User: The target is the flagellar assembly factor FliW from Nitrosomonadales: MAETKLNTRFGELSIDSSKIITFPKGIPGFENYTRWTLFHELNEKGEPVSGVVIHLQSLDDENVSLPLTEPNLFGFNFELVLTDSEVADLKLESSHDILVLTTLSAKNAAQGAAPLLPEDMYTNISAPILINIKSRIGMQKILVGKKDSKVVFRTTIEV

The starting nanobody is: AVQLQASGGGFVQPGGSLRLSCAASGFTDSINTMGWFRQAPGKEREFVSYIHWRIDIAYYEDSVKGRFTISRDNSKNTVYLQMNSLRAEDTATYYCAASAVFSRSLSYYRYWGQGTQVTVSS

Structure prediction before any mutation:
């Protein structure tokens, strides 16, 4: 039970080593950042700031965090076909072990406080973050041929 | 149809411990959070704790922090509430609930269990 403290943009975060997610190849744009964790932002009263936003925080650079969501909150479910290499990289044994998250951005890029409601955000379905919840290994998969409308995808694992 | 079954309540003396269980079945793609709420006689139902179903992120109401621990076992589709250092004011019917979002507000929890009674009395 090792604990790491990190001074993030959201305050001090205390991280149990068992909650570290390894991205062996990093994330596009952050290829050298391999250690990450998930958390939700709390206000000064200790209450969740948003019911939908989950932050992916780097342990390699305390200033780097990506806002993520569960795509089902935006009406999207994924049916992904992973290559043998991707299955091996993630150490996937079952489709039930994969967690799919998508990055968020504000619909209005005007300067100001980050939006907290799904209707004020876009989520990027063309480049999901994939995490094996058992092995705690993650990657970002870039999809070819994305669609702009509400799309139903289901997660699939090939053996 | 999601079904939640809470169990593990009982009678206990102040300072004692109980472990509540909430077994879930019929999950839909829209469930991301499991929560515990409680209601004492004559009072409104109040938030106790929640945990994200697939991500190990938990949140606690201030009066239970350090005494209660929420956990999950996804292989059994079960959420637990370990309650230690129990006090008379913890006496209530405890309900588990499920939501798409993580929130302390009852209005976001679409699915509810029947509840299990916890009585703390000397």
């Amino acid at each position: 039970m090792a604990e790491t403290k990190l001074n993030t943009r959201f305050g001090e975060l205390s991280i149990d080593s068992s909650k570290i997610i390894t991205f062996p190849k990093g994330i596009p744009g952050f290829e050298n950042y391999t250690r990450w964790t998930l958390f939700h932002e709390l206000n000064e009263k200790g209450e969740p700031v948003s019911g939908v936003v989950i932050h992916l925080q780097s342990l390699d650079d305390e200033n780097v965090s990506l806002p993520l969501t569960e795509p089902n909150l935006f009406g999207f479910n994924f049916e992904l076909v992973l290559t043998d290499s991707e299955v091996a990289d993630l150490k996937l044994e079952s489709s039930h072990d994969i967690l799919v998250l998508t990055t968020l951005s504000a619909k209005n890029a005007a300067q100001g406080a980050a939006p907290l409601l799904p209707e004020d955000m876009y989520t990027n379905i063309s480049a999901p973050i994939l995490i094996n919840i058992k092995s705690r290994i993650g990657m970002q998969k870039i999809l070819v041929g994305k669609k702009d409308s509400k799309v139903v995808f289901r997660t699939t694992i090939e053996v | 149809a999601v079904q939640l079954q809470a169990s593990g309540g009982g009678f206990v003396q102040p300072g004692g411990s109980l472990r509540l269980s909430c077994a879930a079945s019929g999950f839909t793609d829209s469930i991301n959070t499991m929560g515990w709420f409680r209601q004492a006689p004559g009072k409104e139902r109040e938030f106790v704790s929640y945990i994200h179903w697939r991500i190990d992120i938990a949140y606690y109401e201030d009066s239970v922090k350090g005494r209660f621990t929420i956990s999950r076992d996804n292989s059994k589709n079960t959420v637990y509430l370990q309650m230690n250092s129990l006090r008379a004011e913890d006496t209530a019917t405890y309900y588990c609930a499920a939501s798409a979002v993580f929130s302390r507000s009852l209005s976001y929890y679409r699915y509810w269990g029947q509840g299990t009674q916890v009585t703390v009395s000397s």

Where does it sit?

Advisor: Its CDR2 and CDR3 loops meet target strand residues L38 and F39 and the stretch from H40 to I54, while CDR1 lies near target E70 and N72. Numbering is sequential along each chain, with no antibody scheme. Every structure, gain, loss and neutral effect here is a computational estimate, not a measurement.

User: What happens with D to L at position 29 and F to S at position 102?

Advisor: The pair comes out far behind the start, our initial reference, in the prediction. Binder D29 in CDR1 has a backbone hydrogen bond to target N72, and F102 in CDR3 rests against target H40, G51, V52 and I54. The variant has no reliable placement, perhaps because serine cannot fill the ring's space.

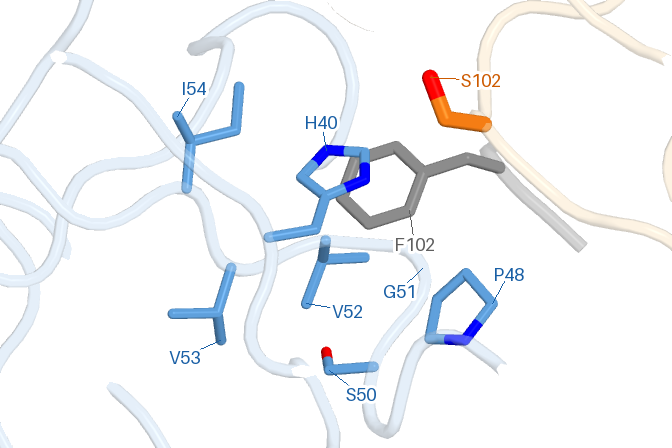
F to S at position 102 near target H40, G51 and I54, with the old side chain gray, the new orange and target residues blue. Each close-up shows one of several predicted models, with close polar atoms joined by dashes; a bond that most other predictions lack is treated as absent in the text.

User: And D to S at position 29 with N to S at position 32?

Advisor: This step is predicted to be helpful and becomes the reference. Binder S29 keeps the backbone bond to target N72, while S32 loses asparagine's bond to that residue and only grazes target E70 and L73. These contacts do not explain the gain.

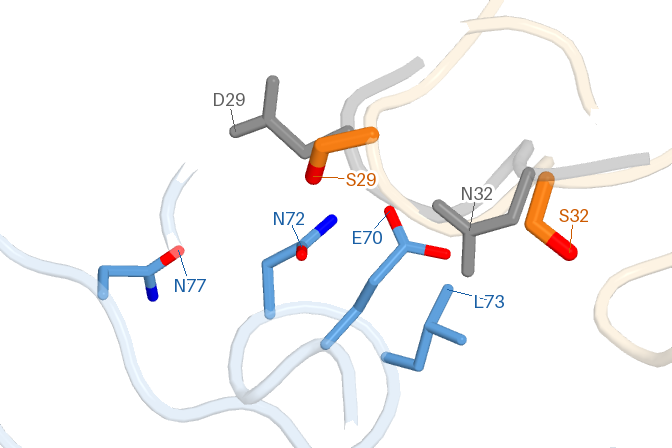
D to S at position 29 and N to S at position 32, near target E70, N72 and L73.

User: What about S to N at position 30, R to K at position 54 and F to G at position 102?

Advisor: The result is far inferior by the score, with no dependable pose. Binder S30 only brushes target L73, but R54 in CDR2 hydrogen-bonds to the backbone of target I98. Lysine may not reproduce that bond, and glycine removes the ring lying against target G51 and I54.

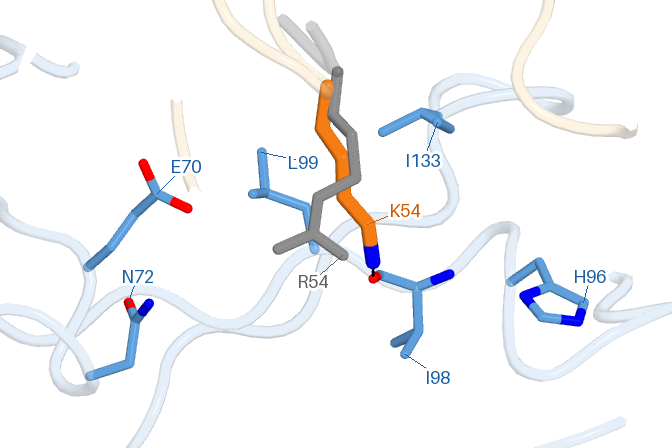
R to K at position 54, near target H96, I98 and L99.

User: How does S to A at position 99 fare?

Advisor: It comes out ahead in the prediction and is carried forward. Neither residue at this CDR3 position steadily touches the target, though binder S32 gains a hydrogen bond to target E70. The effect may be indirect, through loop shape.

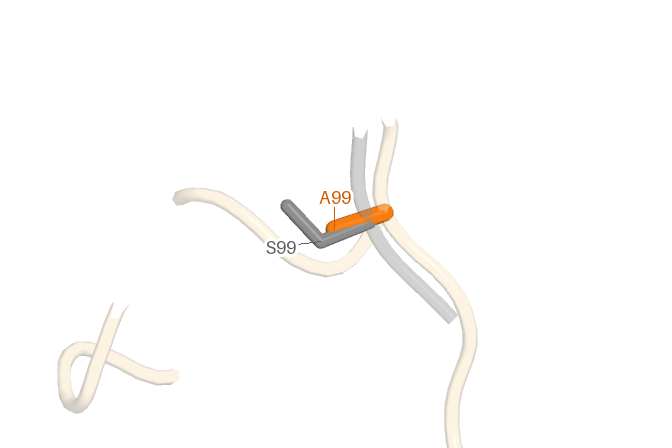
S to A at position 99, with no target residue close enough to draw.

User: And I to F at position 57, F to N at position 102 and R to K at position 104?

Advisor: Together they are predicted to be very harmful, leaving the pose uncertain. Binder I57 and F102 both lean on target H40 and I54, and R104 lies along target E47 and P48. Added bulk at 57 or the lost ring at 102 could spoil that fit.

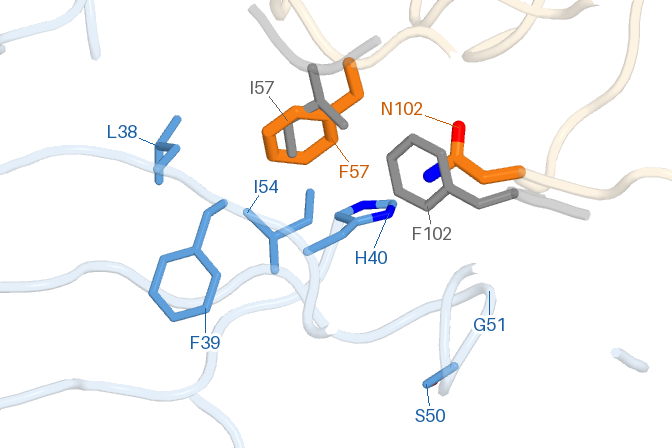
I to F at position 57 and F to N at position 102, near target F39, H40 and I54.

User: What about S to D at position 29, I to A at position 55 and F to R at position 102?

Advisor: This set is superior by the score and becomes the reference. Binder R102 keeps the backbone-to-backbone bond with target G51 and adds hydrogen bonds to the backbone of target S50, G51 and V53. Meanwhile, D29 loses the bond to target N72, and A55 gives up most of the packing against target L38, I54 and L99. Elsewhere, binder D56 gains a backbone bond to target K19, and S32 loses its bond to target E70. Arginine's donors suit exposed carbonyls and plausibly help, but no mutation is isolated.

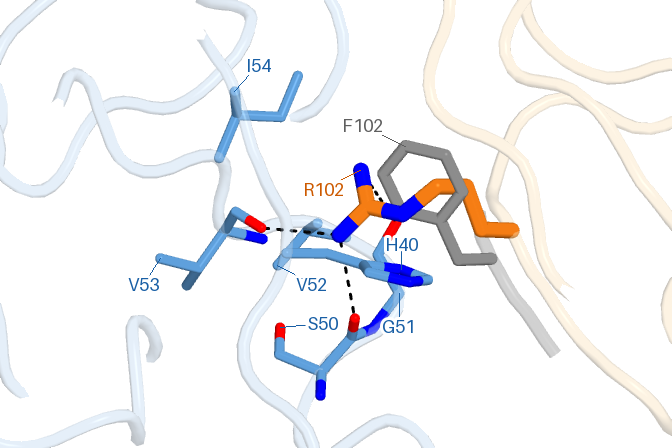
F to R at position 102, near target S50, G51 and V53.

User: What does Y to V at position 59 do?

Advisor: It falls far behind in the prediction. Binder Y59 in CDR2 spreads over target H40, L42, G46 and P48 and hydrogen-bonds to the G46 backbone. Valine is probably too short to do either job, and no convincing pose emerges.

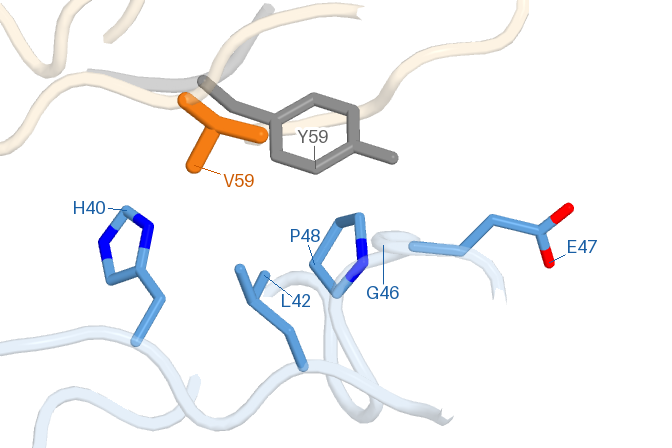
Y to V at position 59, near target H40, L42, G46 and P48.

User: And D to E at position 29 with Y to D at position 59?

Advisor: By the score, this is far inferior. Binder E29 skims target N72 just as aspartate does, but D59 hardly reaches the surface tyrosine covers, and V101 loses its packing against target V52 and L73. The missing tyrosine is the likelier cause.

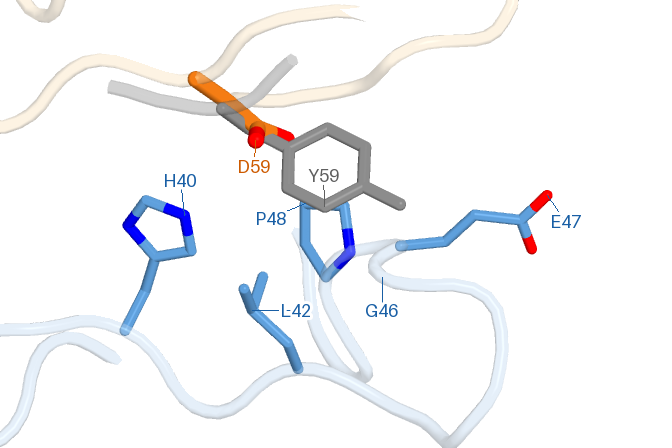
Y to D at position 59, near target H40, L42, G46 and P48.

User: How about S to N at position 30, A to Q at position 58 and R to N at position 104?

Advisor: The step is predicted to be harmless, about level with the reference, which stays. Binder N104 loses arginine's packing and its salt bridge to target E47, Q58 gains a hydrogen bond to target K19, and position 30 remains peripheral. Gain and loss may cancel, or both may matter little.

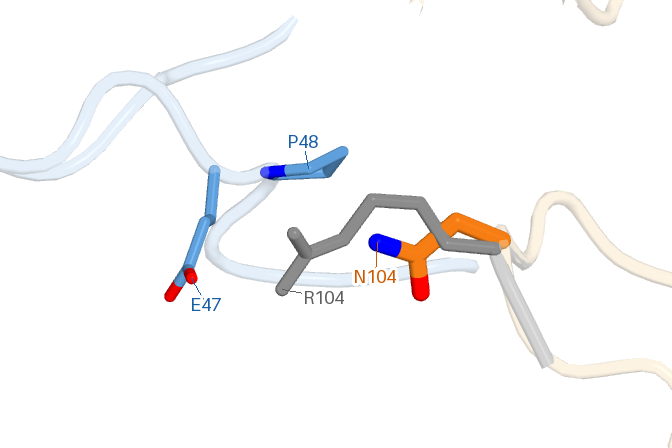
R to N at position 104, near target E47 and P48.

User: What follows from R to Y at position 54 and D to Y at position 56?

Advisor: The variant comes out far behind in the prediction and cannot be placed reliably. Binder R54 bonds to the backbone of target H96 and I98, while D56 forms salt bridges with target K19 and R136. Neutral tyrosines probably cannot replace this polar network.

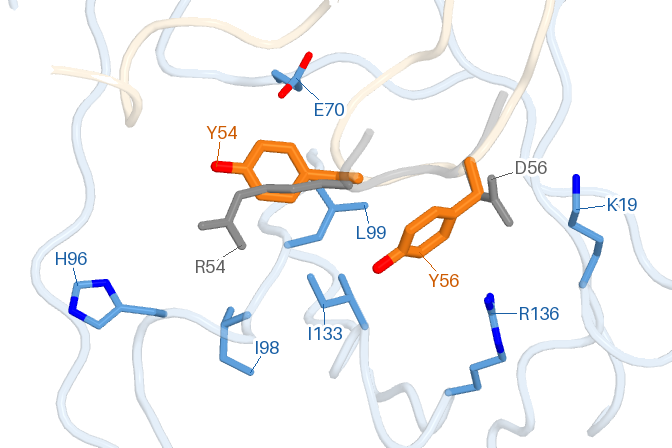
R to Y at position 54 and D to Y at position 56, laid onto the reference pose near target K19, H96, I98 and R136.

User: And H to Q at position 52, D to N at position 56 and R to P at position 102?

Advisor: These are predicted to be very harmful, with no trustworthy pose. Binder H52 hydrogen-bonds to target E70, which glutamine may not match. N56 lacks the charge for salt bridges, and proline has neither arginine's donors nor a backbone NH to offer the target loop around G51. Any of these could contribute.

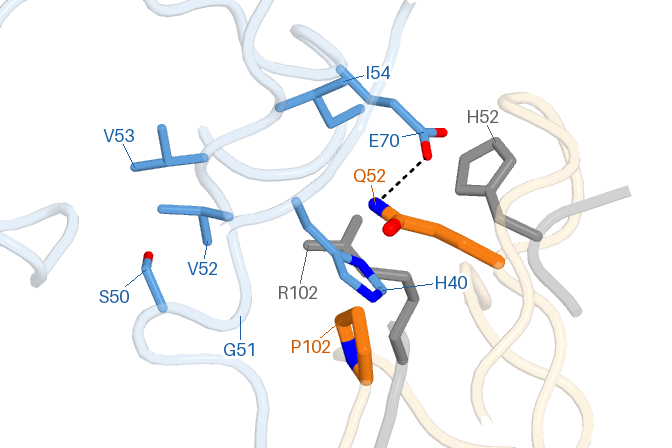
R to P at position 102 and H to Q at position 52, near target S50, G51, V53 and E70.

User: What about S to N at position 32, A to I at position 55 and R to F at position 102?

Advisor: That combination is far inferior by the score. Binder N32 regains its bond to target N72, and I55 its packing against target L38 and L99. However, F102 retains only the backbone-to-backbone bond to target G51, which suggests arginine's extra bonds outweigh the restored contacts.

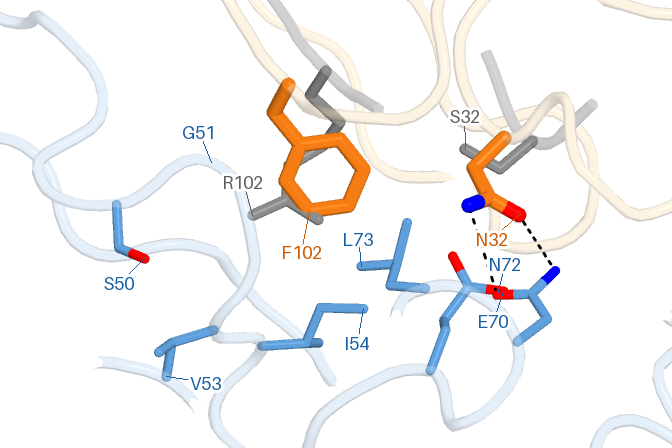
R to F at position 102 and S to N at position 32, near target G51, I54, E70 and N72.

User: How do R to Y at position 54 and I to V at position 57 fare?

Advisor: They land far behind in the prediction, without a settled pose. Tyrosine probably forfeits binder R54's bonds to the target backbone, and valine shortens a side chain nestled against target L38, F39, H40 and I54. Their shares cannot be separated.

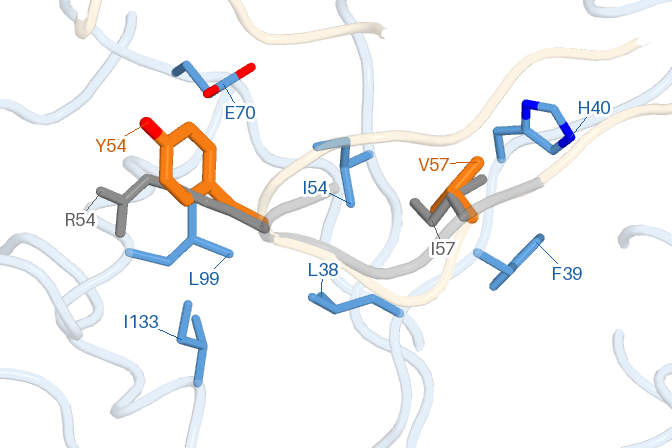
R to Y at position 54 and I to V at position 57, laid onto the reference pose near target L38, F39 and L99.

User: And A to W at position 100?

Advisor: This mutation is predicted to be very harmful. Binder A100 only brushes target L73, so lost contact explains little. Tryptophan may crowd the interface or reshape CDR3, though the pose is too uncertain to tell.

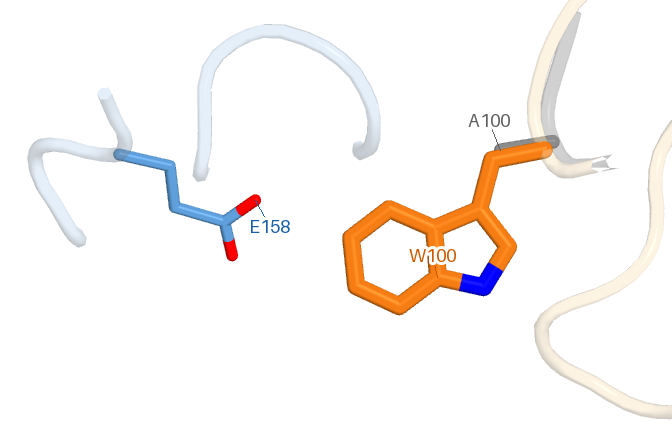
A to W at position 100, laid onto the reference pose with target E158.

User: What about Y to T at position 59, V to D at position 101 and R to Q at position 102?

Advisor: The score makes this far inferior, and the placement is unclear. The binder loses the Y59 ring, gains a charge where V101 meets hydrophobic target V52 and L73, and has fewer donors at 102. Each is a plausible cost.

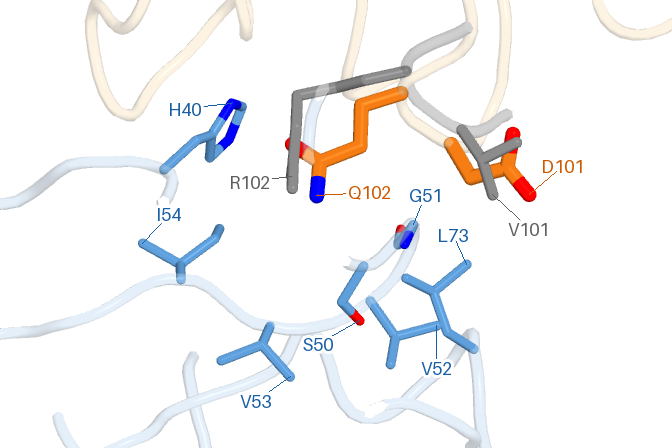
R to Q at position 102 and V to D at position 101, near target G51, V52, V53 and L73.

User: Which design is best overall?

Advisor: The reference from the sixth step, which comes out far ahead of the start in the prediction and has a confidently modelled interface. It carries N to S at position 32, I to A at position 55, S to A at position 99 and F to R at position 102.

Its sequence is: AVQLQASGGGFVQPGGSLRLSCAASGFTDSISTMGWFRQAPGKEREFVSYIHWRADIAYYEDSVKGRFTISRDNSKNTVYLQMNSLRAEDTATYYCAAAAVRSRSLSYYRYWGQGTQVTVSS

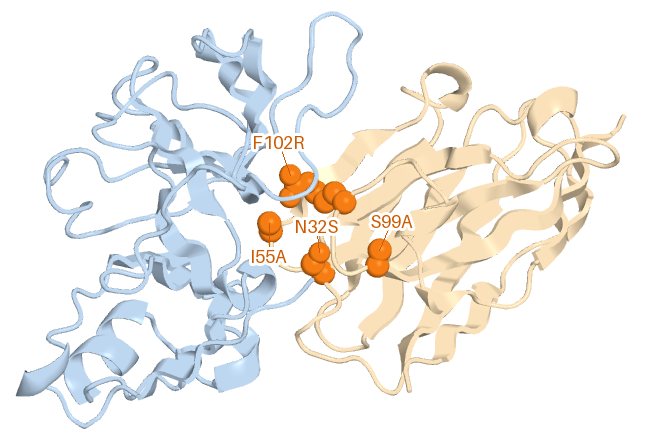
The whole final complex, with the target pale blue, the binder pale orange and side chains that differ from the start as orange spheres.

User: What does this target want from a binder?

Advisor: The predictions favor hydrogen-bond donors for its exposed backbone: binder R102 for target S50, G51 and V53, and binder R54 for target H96 and I98. They also favor an acid at 56 facing target K19 and R136, histidine at 52 beside target E70, and hydrophobic side chains at 57 and 101. These preferences are inferred from combined mutations.

Single mutations support tyrosine at binder position 59, against the target loop from H40 to P48, and alanine at 99 and 100. Binder positions 30, 58 and 104 appear more tolerant. The predictions argue against short replacements for Y59, tryptophan at 100, and giving up the charged side chains at 54, 56 and 102.